User: The target is a peptidylprolyl isomerase from Emiliania huxleyi: EGDGKTFPSHGDALTVHYTGRLAKSDEVFDNSRERAPFSFTLGAGTVIRGWELGVASMSLGQRATLSISAEAAYGRKGCDQRGNASGTGFIPPNAALIFDVELLDIN

The starting binder is an antibody Fv: VH: EVHLQQSGPELVKPGASVKMSCKTSGYDLLDNAIHWMKQSHGKSLEWIGGILPFNGETTYNQKFKVRATLTVGRSSSTAYMDLRSLTSEDSAVYYCVRLGIGPLGAFDVWGAGTTVTVSS VL: DIVLTQSPGSLTVSLGQRATISCRASESVKNASGDLLHWYQQKPGQSPKLLIYRVSNLEFGIPARFNGSGSGTDFALTINPVEADDVATYFCQQNLGLKYTFGGGTKLEIK

Here is the predicted structure of the unmutated complex.
Amino acid sequence: EGDGKTFPSHGDALTVHYTGRLAKSDEVFDNSRERAPFSFTLGAGTVIRGWELGVASMSLGQRATLSISAEAAYGRKGCDQRGNASGTGFIPPNAALIFDVELLDIN
Amino acid sequence: EVHLQQSGPELVKPGASVKMSCKTSGYDLLDNAIHWMKQSHGKSLEWIGGILPFNGETTYNQKFKVRATLTVGRSSSTAYMDLRSLTSEDSAVYYCVRLGIGPLGAFDVWGAGTTVTVSS
Amino acid sequence: DIVLTQSPGSLTVSLGQRATISCRASESVKNASGDLLHWYQQKPGQSPKLLIYRVSNLEFGIPARFNGSGSGTDFALTINPVEADDVATYFCQQNLGLKYTFGGGTKLEIK
Repeated sequence: EGDGKTFPSHGDALTVHYTGRLAKSDEVFDNSRERAPFSFTLGAGTVIRGWELGVASMSLGQRATLSISAEAAYGRKGCDQRGNASGTGFIPPNAALIFDVELLDIN
Repeated sequence: EVHLQQSGPELVKPGASVKMSCKTSGYDLLDNAIHWMKQSHGKSLEWIGGILPFNGETTYNQKFKVRATLTVGRSSSTAYMDLRSLTSEDSAVYYCVRLGIGPLGAFDVWGAGTTVTVSS
Repeated sequence: DIVLTQSPGSLTVSLGQRATISCRASESVKNASGDLLHWYQQKPGQSPKLLIYRVSNLEFGIPARFNGSGSGTDFALTINPVEADDVATYFCQQNLGLKYTFGGGTKLEIK
């Protein structure tokens, strides 16, 4: 539950913590709490469109589970960022994802 | 293989408009923002604007906002830029560029460019 | 807008030497995830190619002799050793927020 009042707008810098899992296997592929909070600009298109849509509907302080179809995530190509310190790890092709997201800050 | 195929060169008169295309392949158009850049001969790159294909949202450099319009054709997997009221200052190479998602967050795939020449 | 100032404007080095290119931002390009400063290589007659993202991360296929460093407002691209294939113009770029700016470019030549 967030404050129910403060919502992100296009262009806002959002800061989150998240844990991402593969929907099929429940395997965790990334966890920001093991590193640092993650920040992105809403509307910039630097995150998957499932996040663009899902996080935009969250209010400040909200913790939510986002169930994201493969199509709204990394699709047929998947994503392999293993070896990148800031990376998402490995997401196979056609993977639906489940994210536990906490919206920490809106600027 | 991810590819951005840009339309061919344009020779136009001052005051005319040009509509350039950028056909995407090798990935789902809806996954990434598409941005447009101007590069005058021998000079740096200048950002014109960007579009999120999945919802059509656009953001423009104020310098180009009045004269540029970004659109997408979802069924054709093609992004478009319409640039109007051209002058000799608009002679340049125009690039469409994909913005990478996730930790990449940078312009990872570039088209070959569309050369626009505005003749006096 | 955040102005990126590159120096030098051009640089001539011998094969095998170190080349260092500076990029200075008029204000911070940092958010909670880090500094949003990227480097591109543009060889003559070609479109730009992503080289380094988020200061120091090499794009796929980019050799380890390219190195990015810096924080806050001061950033550098180092090429060591410089090879003939590196003749190009190098641009820094920032994308903090929804407005994107590029440095003026640095031309690298081999003597």

What is the site like?

Advisor: It has a largely hydrophobic patch of target Y18, F38, V47, I48 and Y74, with polar H10, D30, T46 and R49 also in the site. The structures and binding effects here all come from prediction, not measurement. Numbering runs sequentially along each chain.

User: The first candidate combines heavy-chain L99→Y and I101→V in CDR-H3. Both original residues touch target T46, and the isoleucine also meets V47, I48 and Y74. Does the pair disrupt association?

Advisor: Yes, predicted association is weaker, and no reliable pose emerges. Crowding by tyrosine or lost packing with valine could be responsible.

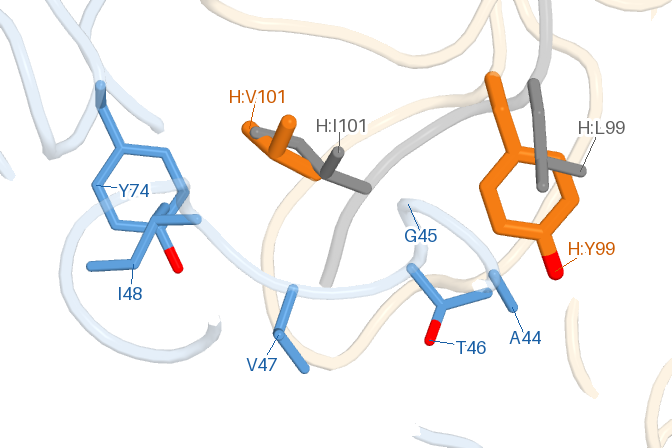
Heavy-chain L99→Y and I101→V near target T46, V47, I48 and Y74, with old side chains gray, new ones orange and target residues blue. Dashes in these pictures mark polar contacts in a single prediction; only those that persist from model to model count as bonds in the text.

User: Heavy-chain G100 grazes target G45 and T46. What would you expect G100→Y to do to binding?

Advisor: Probably weaken it greatly. The variant cannot be placed with confidence. The loop may need glycine's flexibility, or lack room for a ring.

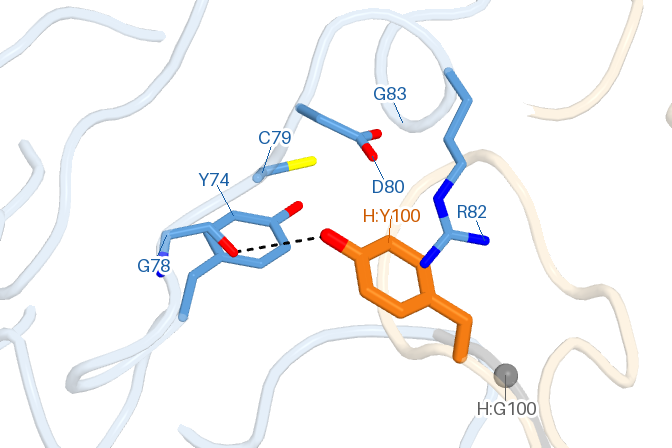
Heavy-chain G100→Y with target Y74, C79, D80 and R82.

User: Heavy-chain G102 shares a backbone hydrogen bond with target T46. Would G102→R be a gain or a loss?

Advisor: A large predicted gain, making this the baseline for comparison. Arginine keeps that bond, lies against target Y18 and F38, hydrogen-bonds to Y18 and forms a salt bridge with D30. Its long, polar-tipped side chain probably fills unused space, outweighing the like charge of target R35 nearby.

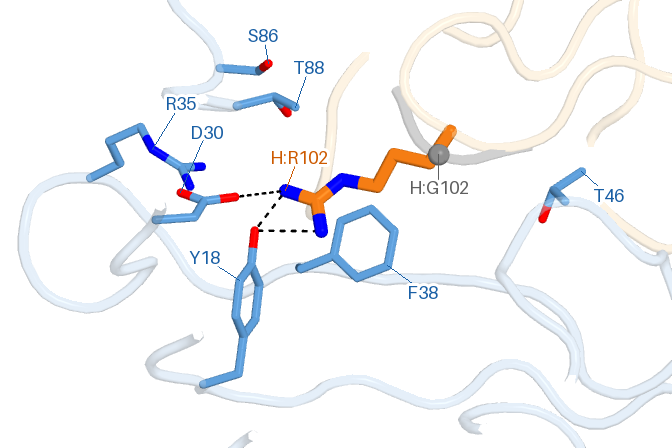
Heavy-chain G102→R among target Y18, D30, R35, F38 and T46.

User: Heavy-chain G105 skims target T46, and light-chain A32 in CDR-L1 skims target T15, P37 and S39. Assess whether G105→Q with A32→I is likely to gain or lose affinity.

Advisor: It is predicted to gain, and both mutations join the baseline. Each larger side chain turns those glancing contacts into packing, although heavy-chain L99 loses its packing against target T46. A snugger fit probably helps, but neither mutation can be credited alone.

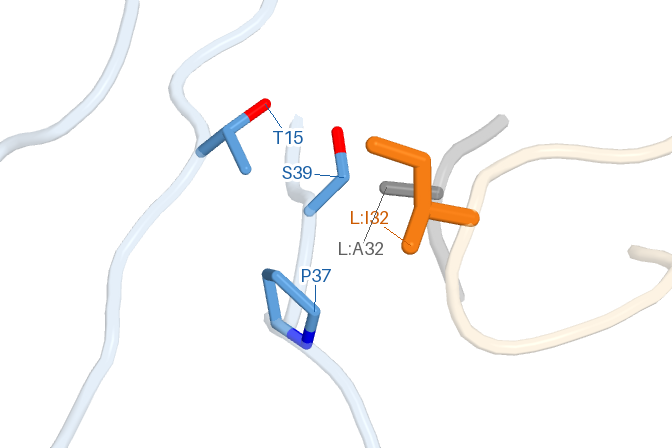
Light-chain A32→I beside target T15, P37 and S39.

User: Light-chain N57 in CDR-L2 just reaches target N84. Would you keep N57→Q or drop it?

Advisor: Either way; predicted binding hardly shifts, so the baseline keeps asparagine. Glutamine touches target N84 just as lightly, suggesting that a similar amide changes little at this fringe.

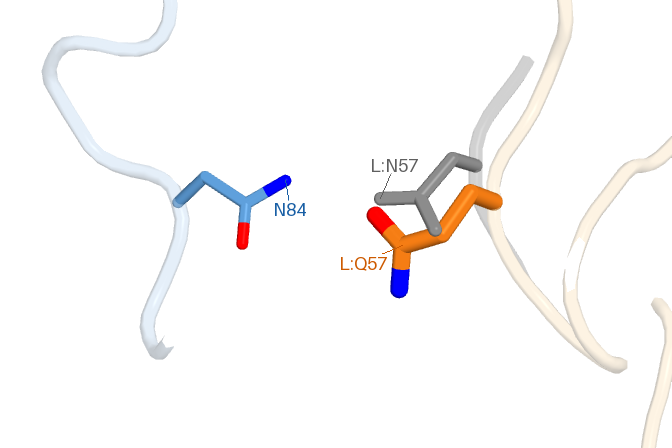
Light-chain N57→Q near target N84.

User: Heavy-chain R102 now contacts target Y18, D30, F38, T46, Y74 and S86. Can R102→N out-bind the baseline?

Advisor: No, it is predicted to fall short. Asparagine retains only the packing against target F38 and the backbone bond to T46. It is neutral and probably too short to reach the other partners.

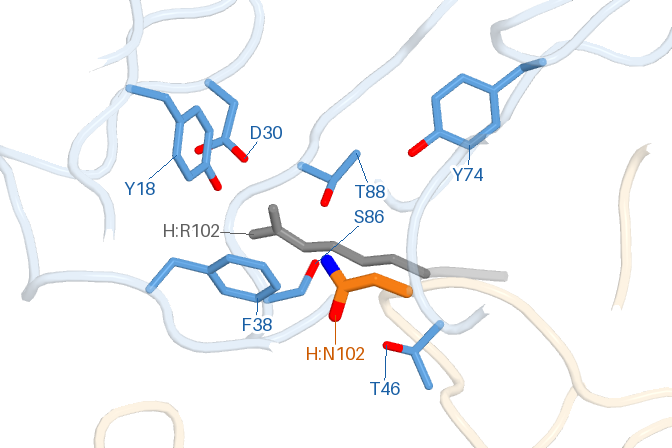
Heavy-chain R102→N among target Y18, D30, F38 and T46.

User: Light-chain S33 rests against target F38 and hydrogen-bonds to the S39 backbone, while light-chain framework Y53 brushes target N84. Does S33→Q with Y53→N disrupt association?

Advisor: Yes, severely in the prediction. Glutamine preserves serine's contacts, but the new asparagine makes no steady contact, and light-chain N31 stops packing against target S39. These small changes do not readily explain so large a loss.

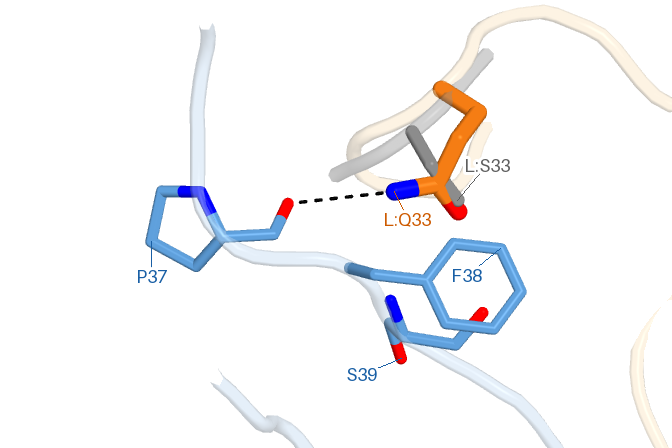
Light-chain S33→Q beside target P37, F38 and S39.

User: Heavy-chain D31 in CDR-H1 forms a salt bridge with target R49, while heavy-chain L104 has no lasting target contact. What would you expect from D31→S with L104→I?

Advisor: Probably stronger binding, so both enter the baseline. Serine only grazes target R49 and E71, and isoleucine still has no steady partner. The contacts do not explain the improvement, which comes despite losing that salt bridge.

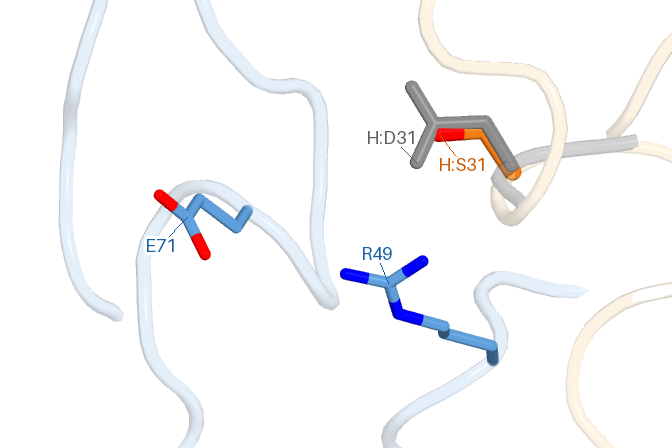
Heavy-chain D31→S near target R49 and E71.

User: Heavy-chain L30 meets target R49 through packing and a backbone hydrogen bond, and heavy-chain Q105 lies against target T46. Would L30→T with Q105→G be a gain or a loss?

Advisor: A large predicted loss. Threonine hydrogen-bonds to target R49 without packing there, and glycine scarcely reaches target T46, though heavy-chain L99 regains that contact. Reduced packing at either mutated position could be the cause.

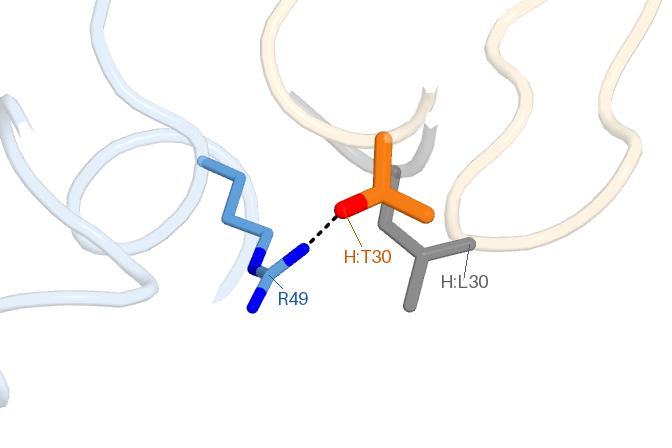
Heavy-chain L30→T beside target R49.

User: In this baseline, heavy-chain R102 engages target Y18, F38, T46 and Y74, and light-chain R54 skims target N84 and S86. Assess whether R102→G with R54→V gains or loses affinity.

Advisor: It is expected to lose a great deal. Glycine keeps only the backbone bond to target T46, and valine has no steady contact. Losing the heavy-chain arginine probably matters, given its earlier effect alone, though the light-chain mutation may contribute.

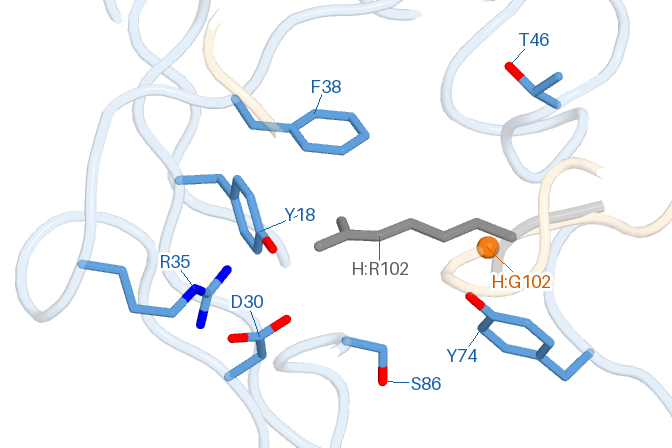
Heavy-chain R102→G among target Y18, F38, T46 and Y74.

User: Heavy-chain L52 in CDR-H2 sits against target G43. Would you keep L52→K or drop it?

Advisor: Drop it; predicted binding suffers badly, and the pose becomes uncertain. A close fit against a glycine may leave lysine's charge with neither water nor a partner.

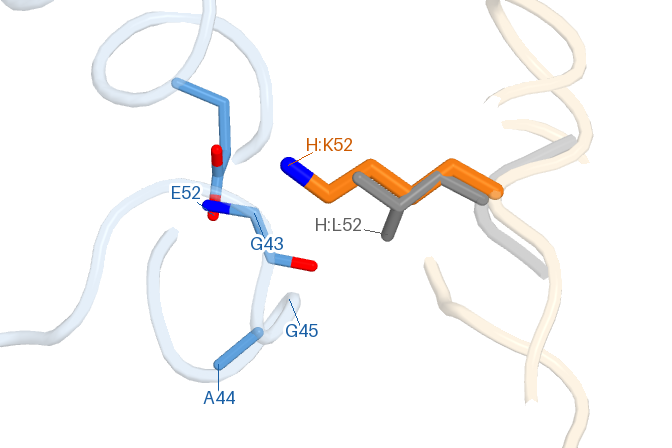
Heavy-chain L52→K, overlaid on the baseline pose, near target G43, A44, G45 and E52.

User: Heavy-chain P103 leans on target C79. Can P103→Y out-bind the baseline?

Advisor: No, it falls far short in the prediction, with no dependable pose. Proline may hold CDR-H3 in a shape that a bulky aromatic residue cannot maintain.

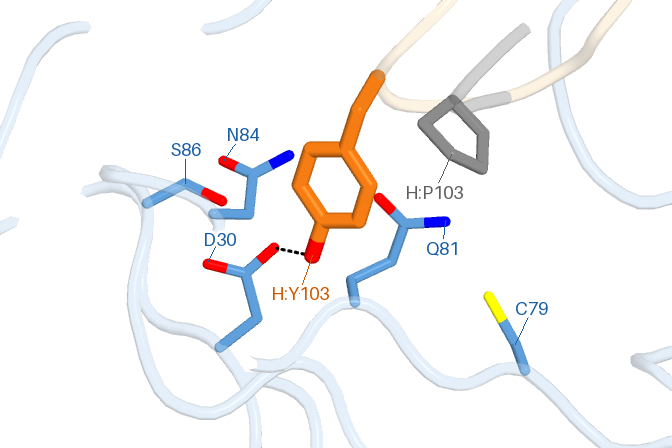
Heavy-chain P103→Y near target C79, Q81, N84 and S86.

User: Heavy-chain R102 contacts target Y18, F38, T46 and Y74, and light-chain S33 contacts target F38 and S39. Does R102→S with S33→L disrupt association?

Advisor: Yes, predicted association drops sharply. The new serine keeps the backbone bonds but loses target Y18 and F38, while leucine trades target F38 and S39 for A36. Each mutation removes a side-chain hydrogen bond, so both may contribute.

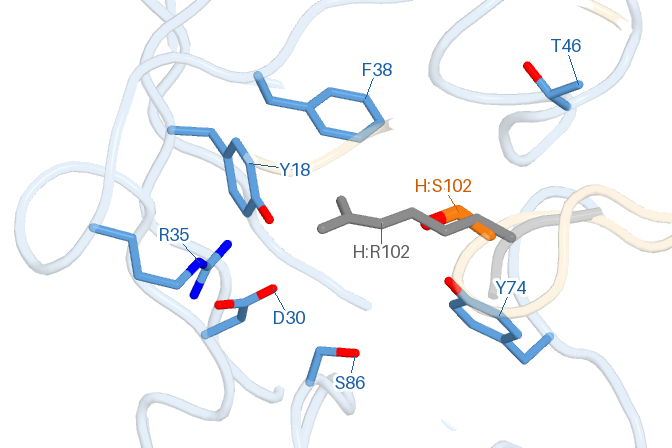
Heavy-chain R102→S among target Y18, F38, T46 and Y74.

User: Heavy-chain L30 lies against target R49, and heavy-chain T58 brushes target H10. What would you expect L30→M with T58→S to do to binding, if anything?

Advisor: Probably nothing much, so the baseline stands. Methionine only grazes target R49, serine has no steady contact, and heavy-chain E57 and T59 let go of target H10. The tie suggests that these contacts are dispensable or somehow offset.

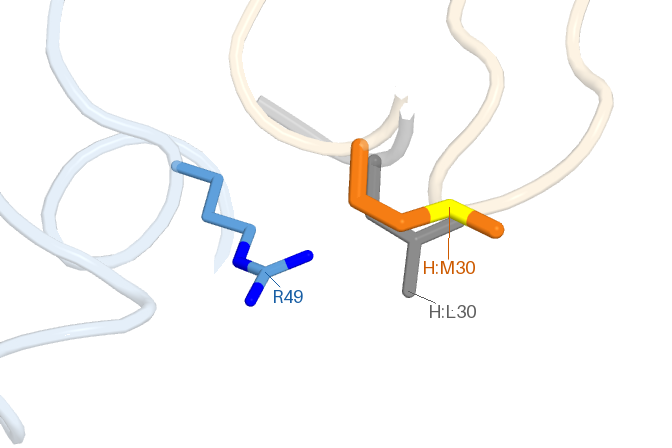
Heavy-chain L30→M beside target R49.

User: Heavy-chain L30 and F54 both touch target R49, with the phenylalanine also covering target E52 and L53. Would L30→Y with F54→V be a gain or a loss?

Advisor: A predicted loss. Tyrosine scarcely meets target R49, valine no longer reaches target E52, and heavy-chain R74 comes close to target R49. Poorer packing and charge repulsion are plausible causes, but the mutations' effects cannot be separated.

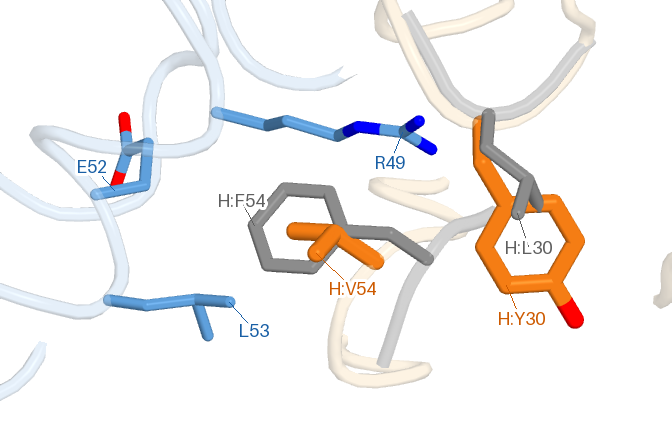
Heavy-chain L30→Y and F54→V with target R49, E52 and L53.

User: Heavy-chain P103 rests on target C79, and light-chain G97 in CDR-L3 skims target T41 and A44. Assess whether P103→H with G97→Y gains or loses affinity.

Advisor: It is expected to lose heavily. The pose shifts, histidine meets target G87, tyrosine finds no steady partner, and heavy-chain R102 loses its packing against target F38. Either new ring could distort its loop.

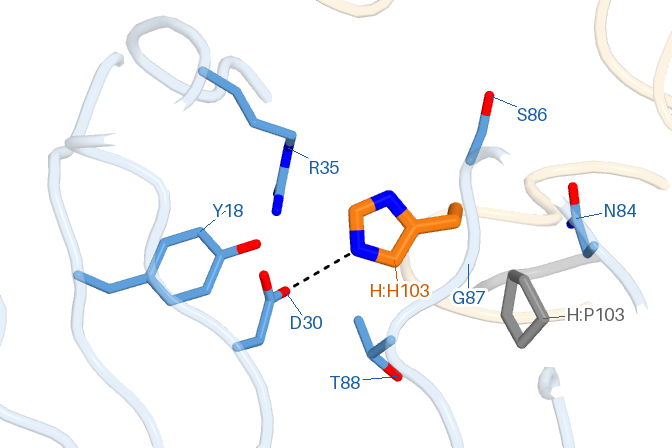
Heavy-chain P103→H near target N84, S86, G87 and T88.

User: Which design comes out best, and what does this target want from a binder?

Advisor: The best carries heavy-chain D31→S, G102→R, L104→I and G105→Q, plus light-chain A32→I. It is predicted to bind far better than the start, with a confidently modelled interface.

Its sequence is: VH: EVHLQQSGPELVKPGASVKMSCKTSGYDLLSNAIHWMKQSHGKSLEWIGGILPFNGETTYNQKFKVRATLTVGRSSSTAYMDLRSLTSEDSAVYYCVRLGIRPIQAFDVWGAGTTVTVSS VL: DIVLTQSPGSLTVSLGQRATISCRASESVKNISGDLLHWYQQKPGQSPKLLIYRVSNLEFGIPARFNGSGSGTDFALTINPVEADDVATYFCQQNLGLKYTFGGGTKLEIK

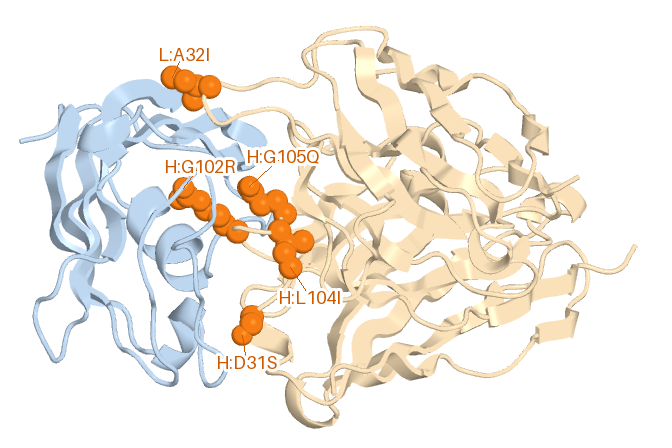
The final complex, with the target pale blue, the binder pale orange and side chains that differ from the start as orange spheres.

The predictions most clearly favor arginine at heavy-chain 102, reaching target Y18 and F38 while its backbone bonds to T46 and Y74. Its salt bridge to target D30 is absent from the final model, so reach may matter as much as charge.

They also favor hydrophobic heavy-chain residues around it: I101 against target V47, I48 and Y74, L52 against target G43, and F54 across target R49, E52 and L53. Heavy-chain Q105 and light-chain I32 add packing, and light-chain S33 offers a small polar partner for the target S39 backbone. Apart from heavy-chain L52, the evidence for these comes from paired mutations. Light-chain L98 covers target H10, G11, T41 and A44 but is untested.

The predictions disfavor shortening heavy-chain R102, putting lysine at heavy-chain 52, and replacing heavy-chain G100 or P103 with aromatic residues.